# Fitting an antibody Fv to a halobacterial ubiquitin-like domain

This site on a ubiquitin-like domain-containing protein from Halobacteria mixes acidic side chains, lysines and small nonpolar patches. A binder has to cover those patches while accommodating both kinds of charge.

Target sequence: MSADDNRITLTIVSSSGDLEDEFPVKQKIQALKTSVMGRLNIDPDESEEYQLVYDGDPLASGKTLEELDIPDGAELVLEPEPEVI

Starting Fv: VH: EVKLEESGGGLVQPGGSMKLSCATSGFNSEDYEMDWVRQSPEKGLEWVAEISIKRYKYATYYAESVKGRFTISRDDSKRRVYLQMNTLRAEDTGIYYCTGHDSGDEAFAYWGQGTLVTVSA VL: DVVMTQTPLSLPVSLGNQASISCRSSQSLQVPAGISFLHWYLQKPGQSPKLLIYKASNRASGVPDRFSGSGSGTDFTLKISRVEAEDLGVYFCSQGFYASTTFGSGTKLEIK

The predicted pose of the binder on its target:
Amino acid sequence: MSADDNRITLTIVSSSGDLEDEFPVKQKIQALKTSVMGRLNIDPDESEEYQLVYDGDPLASGKTLEELDIPDGAELVLEPEPEVI
Amino acid sequence: EVKLEESGGGLVQPGGSMKLSCATSGFNSEDYEMDWVRQSPEKGLEWVAEISIKRYKYATYYAESVKGRFTISRDDSKRRVYLQMNTLRAEDTGIYYCTGHDSGDEAFAYWGQGTLVTVSA
Amino acid sequence: DVVMTQTPLSLPVSLGNQASISCRSSQSLQVPAGISFLHWYLQKPGQSPKLLIYKASNRASGVPDRFSGSGSGTDFTLKISRVEAEDLGVYFCSQGFYASTTFGSGTKLEIK
């Protein structure tokens, strides 16, 4: 049994609603994004069309909360990726 | 046709250095996170390093076993990915594959043919 | 790191028969939406690995429908309904949920 699973509390804010929960710090942002999209009734298969943002910075999907130094209690914004024309 | 082609492998002594290159074509590699994965009989498949895309400021990430010794980089204008390997050890021996994926799900859709690195006294 | 355990390590099979390969992870790879970040690769003799199945059950482009993936959470299965000679090689599972990415040790499919 592994207990190497530190978790932090995050608030996820989106136009489709908000949620607050604990997430493992070693979970990749892509997995986090997919999870919260599903809970907010946004099709998780559209994950490439959305980004998570902390303090104005989009979060790289291949990184973890730990690697990005996201603090416990942080607020993340789930929003559509900007379209480049 | 998607193509990833590694080069630069060979025989090197412990403590030595080597730089691998991966040439990509047939896809917009600048939109993909690019990785090195190595394979040896002793350890099987082992992720080594990743470099992210321009949007994420080309952030780099390393397996613990190679941190401080290996540096991944990319040149999108040349469609190349590089792996600089310093302070090589016998346990770094293996076939090194250049790989790519289009998200953080680590489903490596694109693989090169590999280049052999042998670290031996 | 997440440990990926494959069974069996070697699977002799007659052509035309079904093959079944198991992969178990030391931690859940599933998000609440029911998606599991578990992938399967085939490495044919003398070749590099190729993506076969992604997110537990989705066939990659060009993969025949005799290949199917199933399972969730920590227990996953790859099935080949009618094994052909071109299916021979080593099958690997991997997880993309936690850093660092980890792979199973492989299952060698070979003709009985």

All structures and binding outcomes here come from computation, with nothing measured at the bench. Numbering is sequential along each chain, and residues without a heavy-chain or light-chain label belong to the target.

## Heavy-chain R55E + D102L

Heavy-chain R55, in CDR-H2, hydrogen-bonds to Q51 and forms a salt bridge with E81, while heavy-chain D102, in CDR-H3, grazes E48. On this prediction, the pair would make binding weaker than in the starting design. No reliable pose emerges, but a glutamate facing E81 plausibly turns attraction into repulsion.

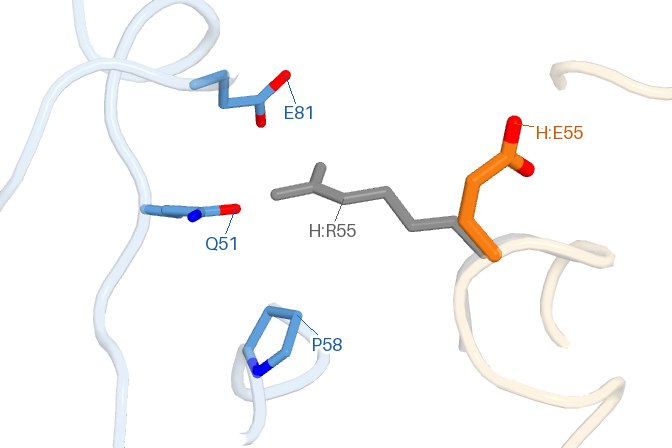
Heavy-chain R55E laid onto the earlier pose, with the old side chain gray, the new one orange and target Q51, P58 and E81 blue. Throughout, dashed lines are the polar contacts of just the one model drawn; the text counts only contacts that most of the models share.

## Heavy-chain G104W + light-chain A33S

Heavy-chain G104 (CDR-H3) brushes Q30 and S61, and light-chain A33 (CDR-L1) rests on P44. The modelled candidate engages the target about as strongly as the current lead, still the starting design. Tryptophan reaches E48 and serine keeps P44, so the added contact brings no evident net benefit.

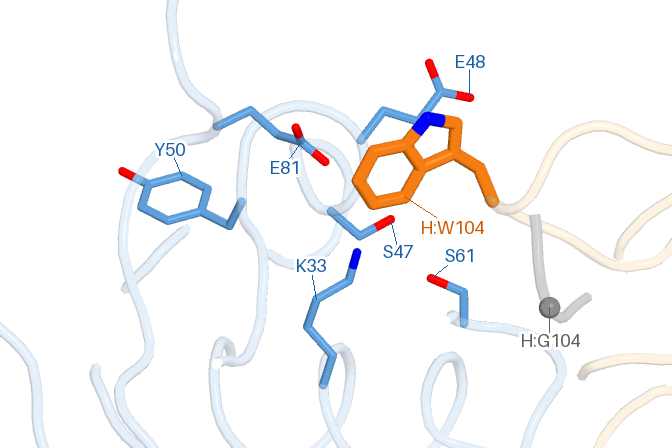
Heavy-chain G104W near target E48, S61 and E81, with the old binder laid onto the new pose.

## Light-chain A33L + Y98I

Light-chain A33 touches P44, and light-chain Y98 (CDR-L3) lies against K26 and Q27. This candidate's affinity is estimated to be lower than the current lead's. Its pose is uncertain, though isoleucine may be a poor substitute for a flat ring against those long side chains.

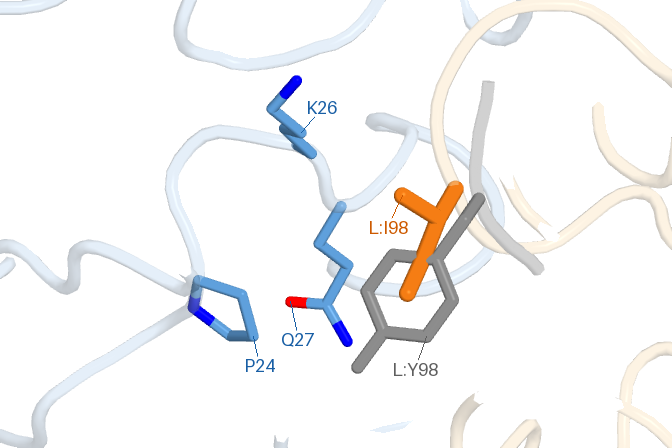
Light-chain Y98I with target P24, K26 and Q27.

## Heavy-chain G104Y + light-chain A99G

Heavy-chain G104 skims Q30 and S61, as light-chain A99 (CDR-L3) does K26, K28, T64 and E67. With these edits, the predicted hold on the target is essentially unchanged. Tyrosine hydrogen-bonds to E81 and the E48 backbone, and the glycine backbone bonds to K26 and K28. Light-chain Y98 loses Q27, perhaps offsetting these gains.

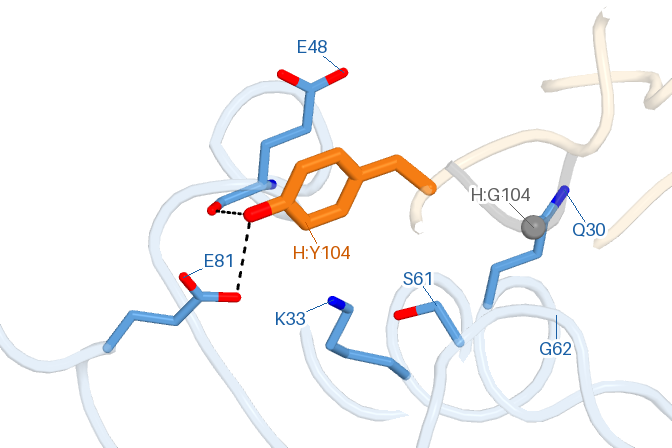
Heavy-chain G104Y with target Q30, E48, S61 and E81.

## Light-chain F97M + A99G

Light-chain F97 (CDR-L3) contacts Q27 and A31 and pairs backbones with K28, while light-chain A99 makes only glancing contacts. The computed effect on binding is favorable, and this candidate becomes the current lead.

Methionine keeps A31 and the K28 bond. Glycine adds backbone hydrogen bonds to K26 and K28, although light-chain Y98 leaves K26. A flexible side chain and a lost methyl group may together let the loop settle closer, but neither edit is tested alone.

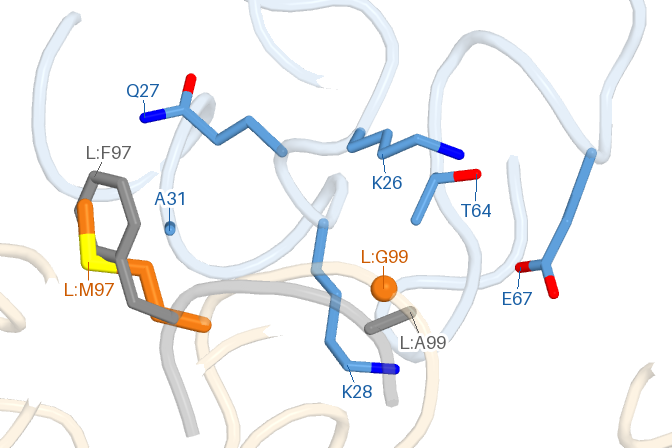
Light-chain F97M + A99G with target K26, Q27, K28 and A31.

## Heavy-chain D105T + light-chain G99E

Heavy-chain D105 (CDR-H3) hydrogen-bonds to Q30 near the like-charged E48, and light-chain G99 bonds to K26 and K28. With both edits in place, predicted binding is weaker than for the current lead. The new glutamate forms a salt bridge with K26 but approaches E66 and E67, and heavy-chain E106 loses its bridge to K28. Those costs probably outweigh the new pairing.

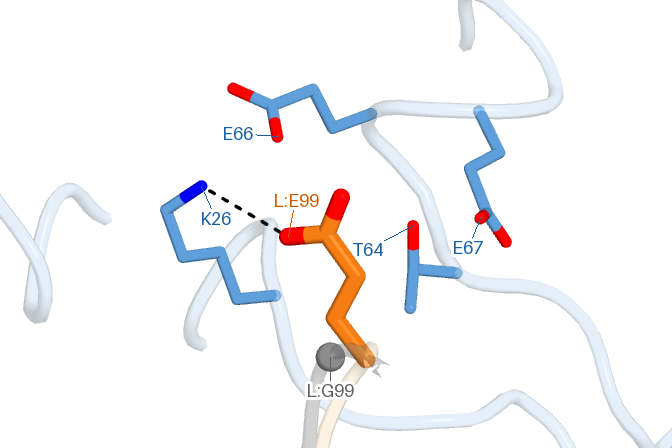
Light-chain G99E with target K26, E66 and E67.

## Heavy-chain S103G + D105E

In CDR-H3, heavy-chain S103 grazes E48 and heavy-chain D105 bonds to Q30. The prediction is that these edits would weaken binding. Glycine still grazes E48, while glutamate touches Q30 without the hydrogen bond and stays near E48. The loop appears to lose a bond and keep a repulsion.

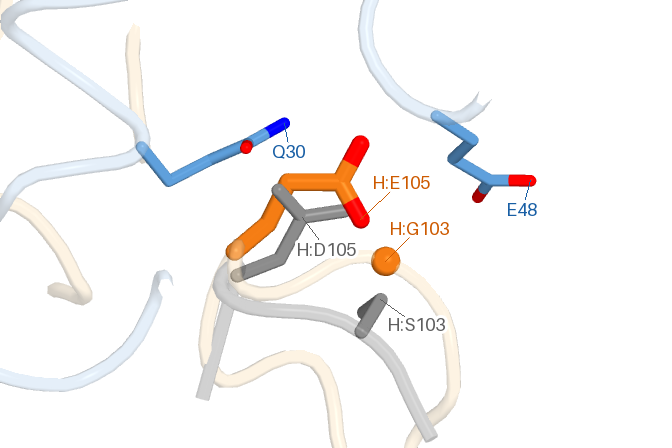
Heavy-chain S103G + D105E with target Q30 and E48.

## Heavy-chain E106R

Heavy-chain E106 (CDR-H3) lies along K28 in a salt bridge. The arginine variant is modelled as engaging the target far less strongly than the current lead. It has no dependable pose, but a large positive side chain beside that lysine is the likely problem.

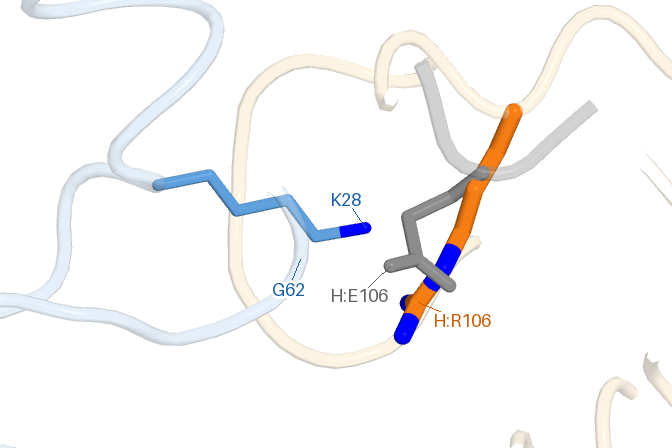
Heavy-chain E106R with target K28 and G62.

## Light-chain A33Y

Light-chain A33 sets its methyl group against P44. The tyrosine variant's estimated affinity is close to that of the current lead, which stays. Tyrosine covers G38, R39 and P44 and hydrogen-bonds to the G38 backbone. The contacts do not explain why this gains nothing.

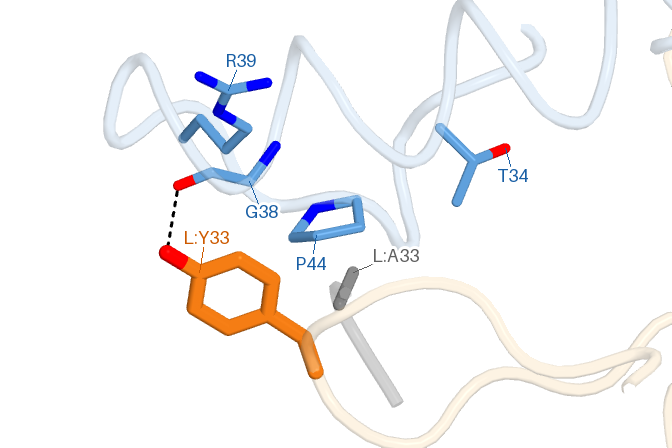
Light-chain A33Y with target G38, R39 and P44.

## Light-chain G96R + Y98F

In CDR-L3, light-chain G96 just reaches K28, and light-chain Y98 now rests on P24 and Q27. With these edits, the modelled hold loosens. Phenylalanine preserves both ring contacts, but arginine sits near K28 and heavy-chain E106 loses its salt bridge there. Charge repulsion seems a likelier cause than the missing hydroxyl.

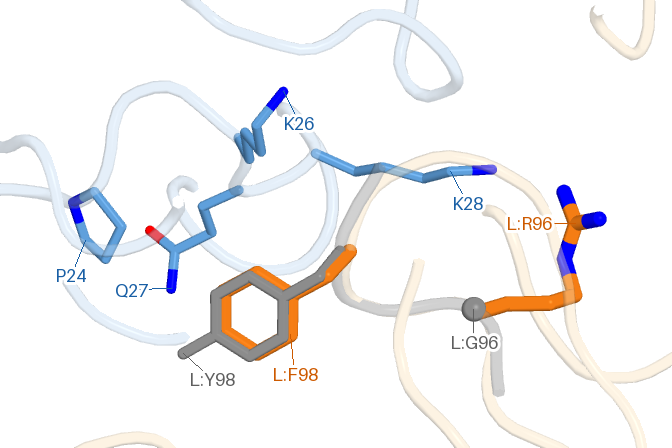
Light-chain G96R + Y98F with target P24, K26, Q27 and K28.

## Light-chain V31M

Light-chain V31 (CDR-L1) nestles against the target helix at A31, T34 and S35. The predicted effect of methionine on binding is unfavorable. It keeps A31 and T34 but loses S35, suggesting that compact, branched valine fits this surface better.

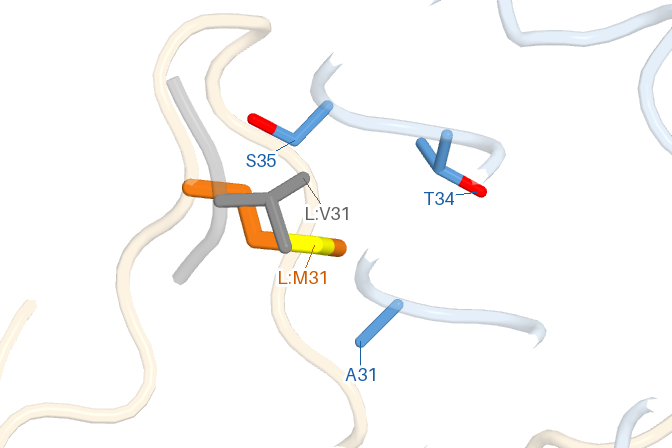
Light-chain V31M with target A31, T34 and S35.

## Light-chain S100P

Light-chain S100 (CDR-L3) has no lasting contact with the target. With proline in place, computed binding is stronger than for the current lead, and the edit is carried forward.

Proline makes no stable contact either, but its neighbors shift: light-chain Y98 regains K26 and light-chain T101 hydrogen-bonds to K28. Light-chain G99 loses its K28 bond, and heavy-chain E106 moves its packing from K28 to Q30. Proline restricts backbone rotation, so it probably acts by shaping the loop.

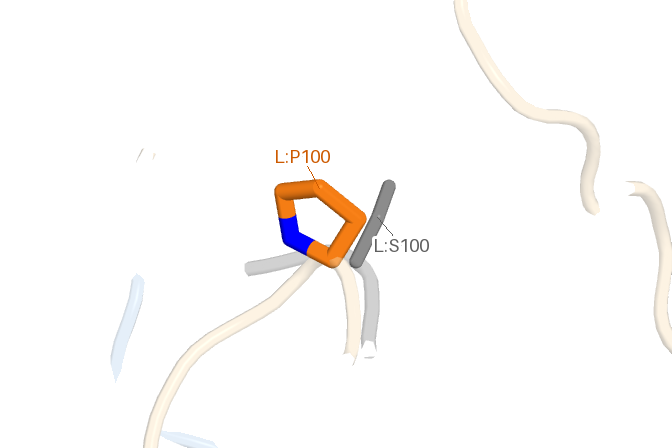
Light-chain S100P, with no target residue close enough to draw.

## Heavy-chain Y56V + light-chain Y98R

Heavy-chain Y56 (CDR-H2) spans P58, L59 and A60, and light-chain Y98 covers P24, K26 and Q27. On this prediction, the pair would make binding weaker. Valine misses L59, and heavy-chain E50 loses a salt bridge to K63. Arginine keeps the ring's partners but brings positive charge toward K26, so either edit could contribute.

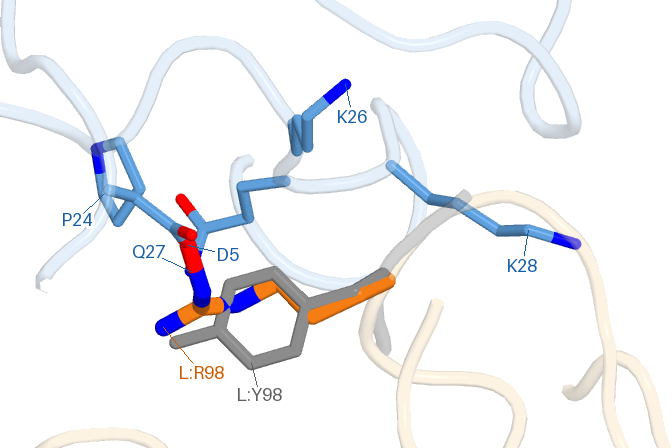
Light-chain Y98R with target P24, K26 and Q27.

## Heavy-chain Y56Q + K57L

Heavy-chain Y56 covers the P58 to A60 loop, and neighboring heavy-chain K57 forms a salt bridge with target D57. This candidate is predicted to engage less strongly than the current lead. Glutamine only brushes A60, leucine finds no consistent partner, and heavy-chain R55 loses its Q51 bond. Much of the CDR-H2 footing seems to be lost.

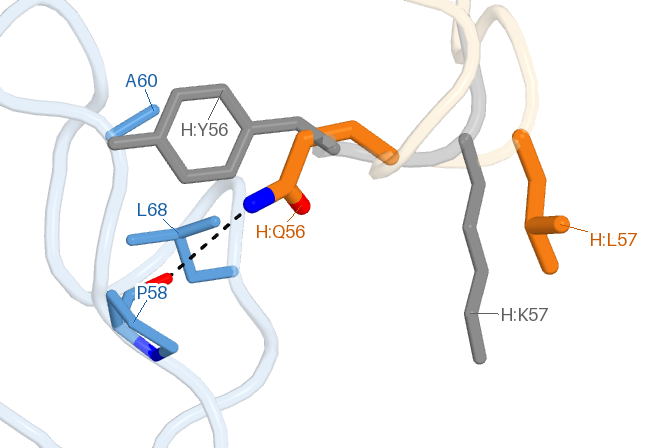
Heavy-chain Y56Q + K57L near target P58, A60 and L68, with the old binder laid onto the new pose.

## Heavy-chain Y56K + light-chain T101W

Heavy-chain Y56 lies across P58, L59 and A60, while light-chain T101 (CDR-L3) hydrogen-bonds to K28. Affinity is estimated to be far lower than the current lead's. Lysine merely skims L59, A60 and S61, and tryptophan presses on K28 and G62 without the hydrogen bond. Disturbing two patches at once may explain the size of the drop.

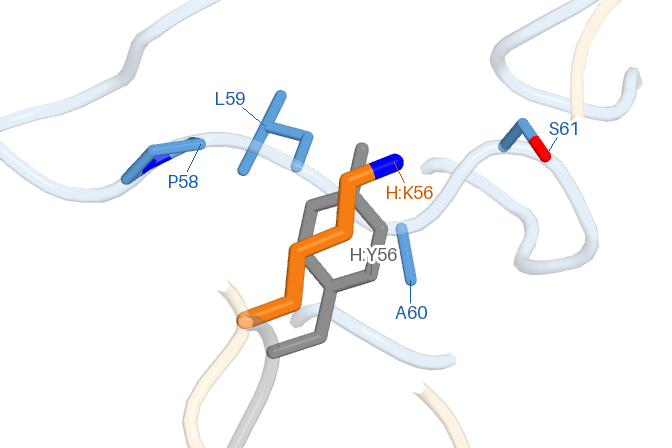
Heavy-chain Y56K with target P58, L59, A60 and S61.

## Heavy-chain R55K + G104Y

Heavy-chain R55 pairs with Q51 and E81, and the heavy-chain G104 backbone now bonds to Q30. With these edits, the expected hold is about the same, and neither is kept. Lysine retains both partners and adds P58, while tyrosine keeps the Q30 bond and reaches E48 and E81. The extra contacts leave the flat outcome unexplained.

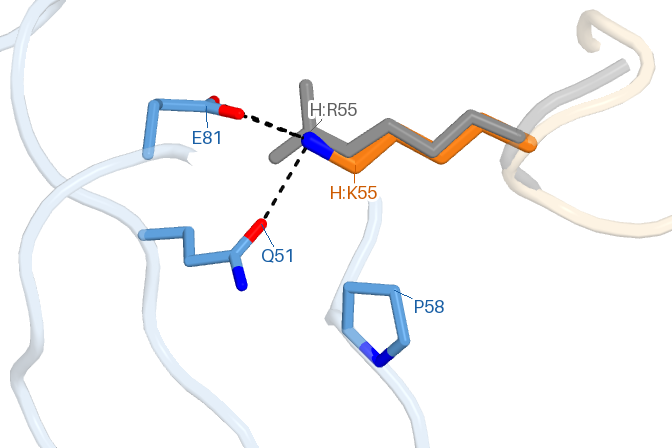
Heavy-chain R55K with target Q51, P58 and E81.

## Heavy-chain R55K + D105P

Heavy-chain R55 engages Q51 and E81, while heavy-chain D105 sits near E48, no longer bonded to Q30. The computed call on binding is favorable, and both edits join the current lead.

Lysine again keeps its partners and adds P58, and proline lightly touches E48. Heavy-chain K57 loses its salt bridge, and heavy-chain S103 its backbone bond to S61. Removing an acid near E48 and stiffening the loop may help, although proline is not tested alone. Threonine also removes that charge, but its accompanying edit may mask any benefit.

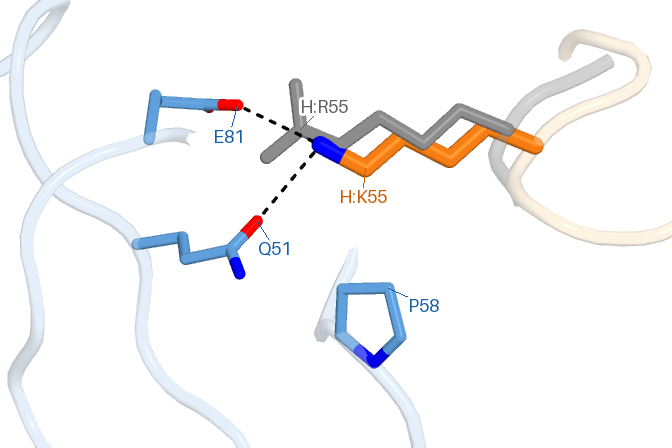
Heavy-chain R55K beside target Q51, P58 and E81.

## Heavy-chain E106G + light-chain G99S

Heavy-chain E106 now leans on Q30, and light-chain G99 pairs backbones with K26. With both edits in place, predicted binding is far weaker than for the current lead. Serine keeps the K26 bond and adds one to E67, but the new glycine scarcely reaches Q30, and heavy-chain G104 loses a backbone bond to E48. A more mobile CDR-H3 may be responsible, though serine could also contribute.

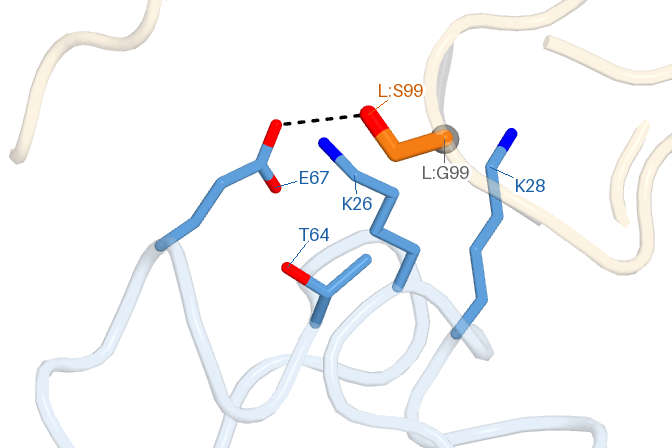
Light-chain G99S with target K26, K28, T64 and E67.

## Heavy-chain R55K + D105P with light-chain F97M + A99G + S100P

This combination is the best design overall. It has a confidently modelled interface and is predicted to bind far better than the starting Fv.

Final Fv: VH: EVKLEESGGGLVQPGGSMKLSCATSGFNSEDYEMDWVRQSPEKGLEWVAEISIKKYKYATYYAESVKGRFTISRDDSKRRVYLQMNTLRAEDTGIYYCTGHDSGPEAFAYWGQGTLVTVSA VL: DVVMTQTPLSLPVSLGNQASISCRSSQSLQVPAGISFLHWYLQKPGQSPKLLIYKASNRASGVPDRFSGSGSGTDFTLKISRVEAEDLGVYFCSQGMYGPTTFGSGTKLEIK

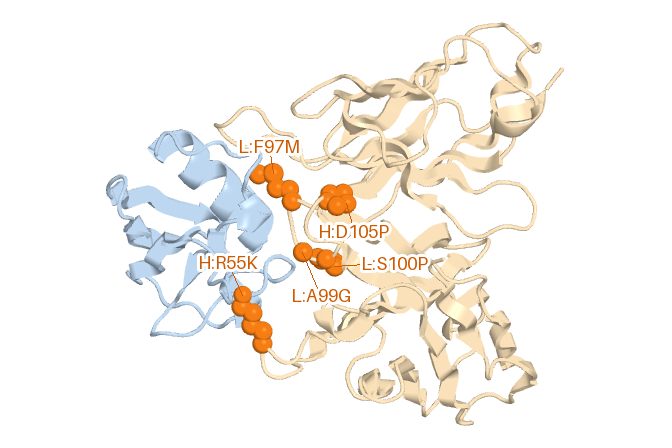
The final complex, with the target pale blue, the binder pale orange and side chains that differ from the start as orange spheres.

## What this target wants

The predictions favor a CDR-L3 that pairs backbones with K26 and K28. In the preferred loop, light-chain M97 and G99 supply those bonds, Y98 on the same chain lays a ring over P24, K26 and Q27, light-chain P100 probably sets the shape, and light-chain T101 offers K28 a small polar partner.

On the heavy chain, they favor a positive residue at 55 for E81, tyrosine at 56 for the P58 to A60 loop, uncharged proline at 105 near E48, and glutamate at 106 by Q30 and K28. Compact light-chain V31 and aromatic light-chain F37 cover the target helix.

They argue against positive charge near K28, added acids facing E81 or E66 and E67, and nonaromatic replacements for heavy-chain Y56 or light-chain Y98, although much of that evidence comes from paired edits. Large rings at heavy-chain 104 or light-chain 33 add contacts with no predicted gain in binding.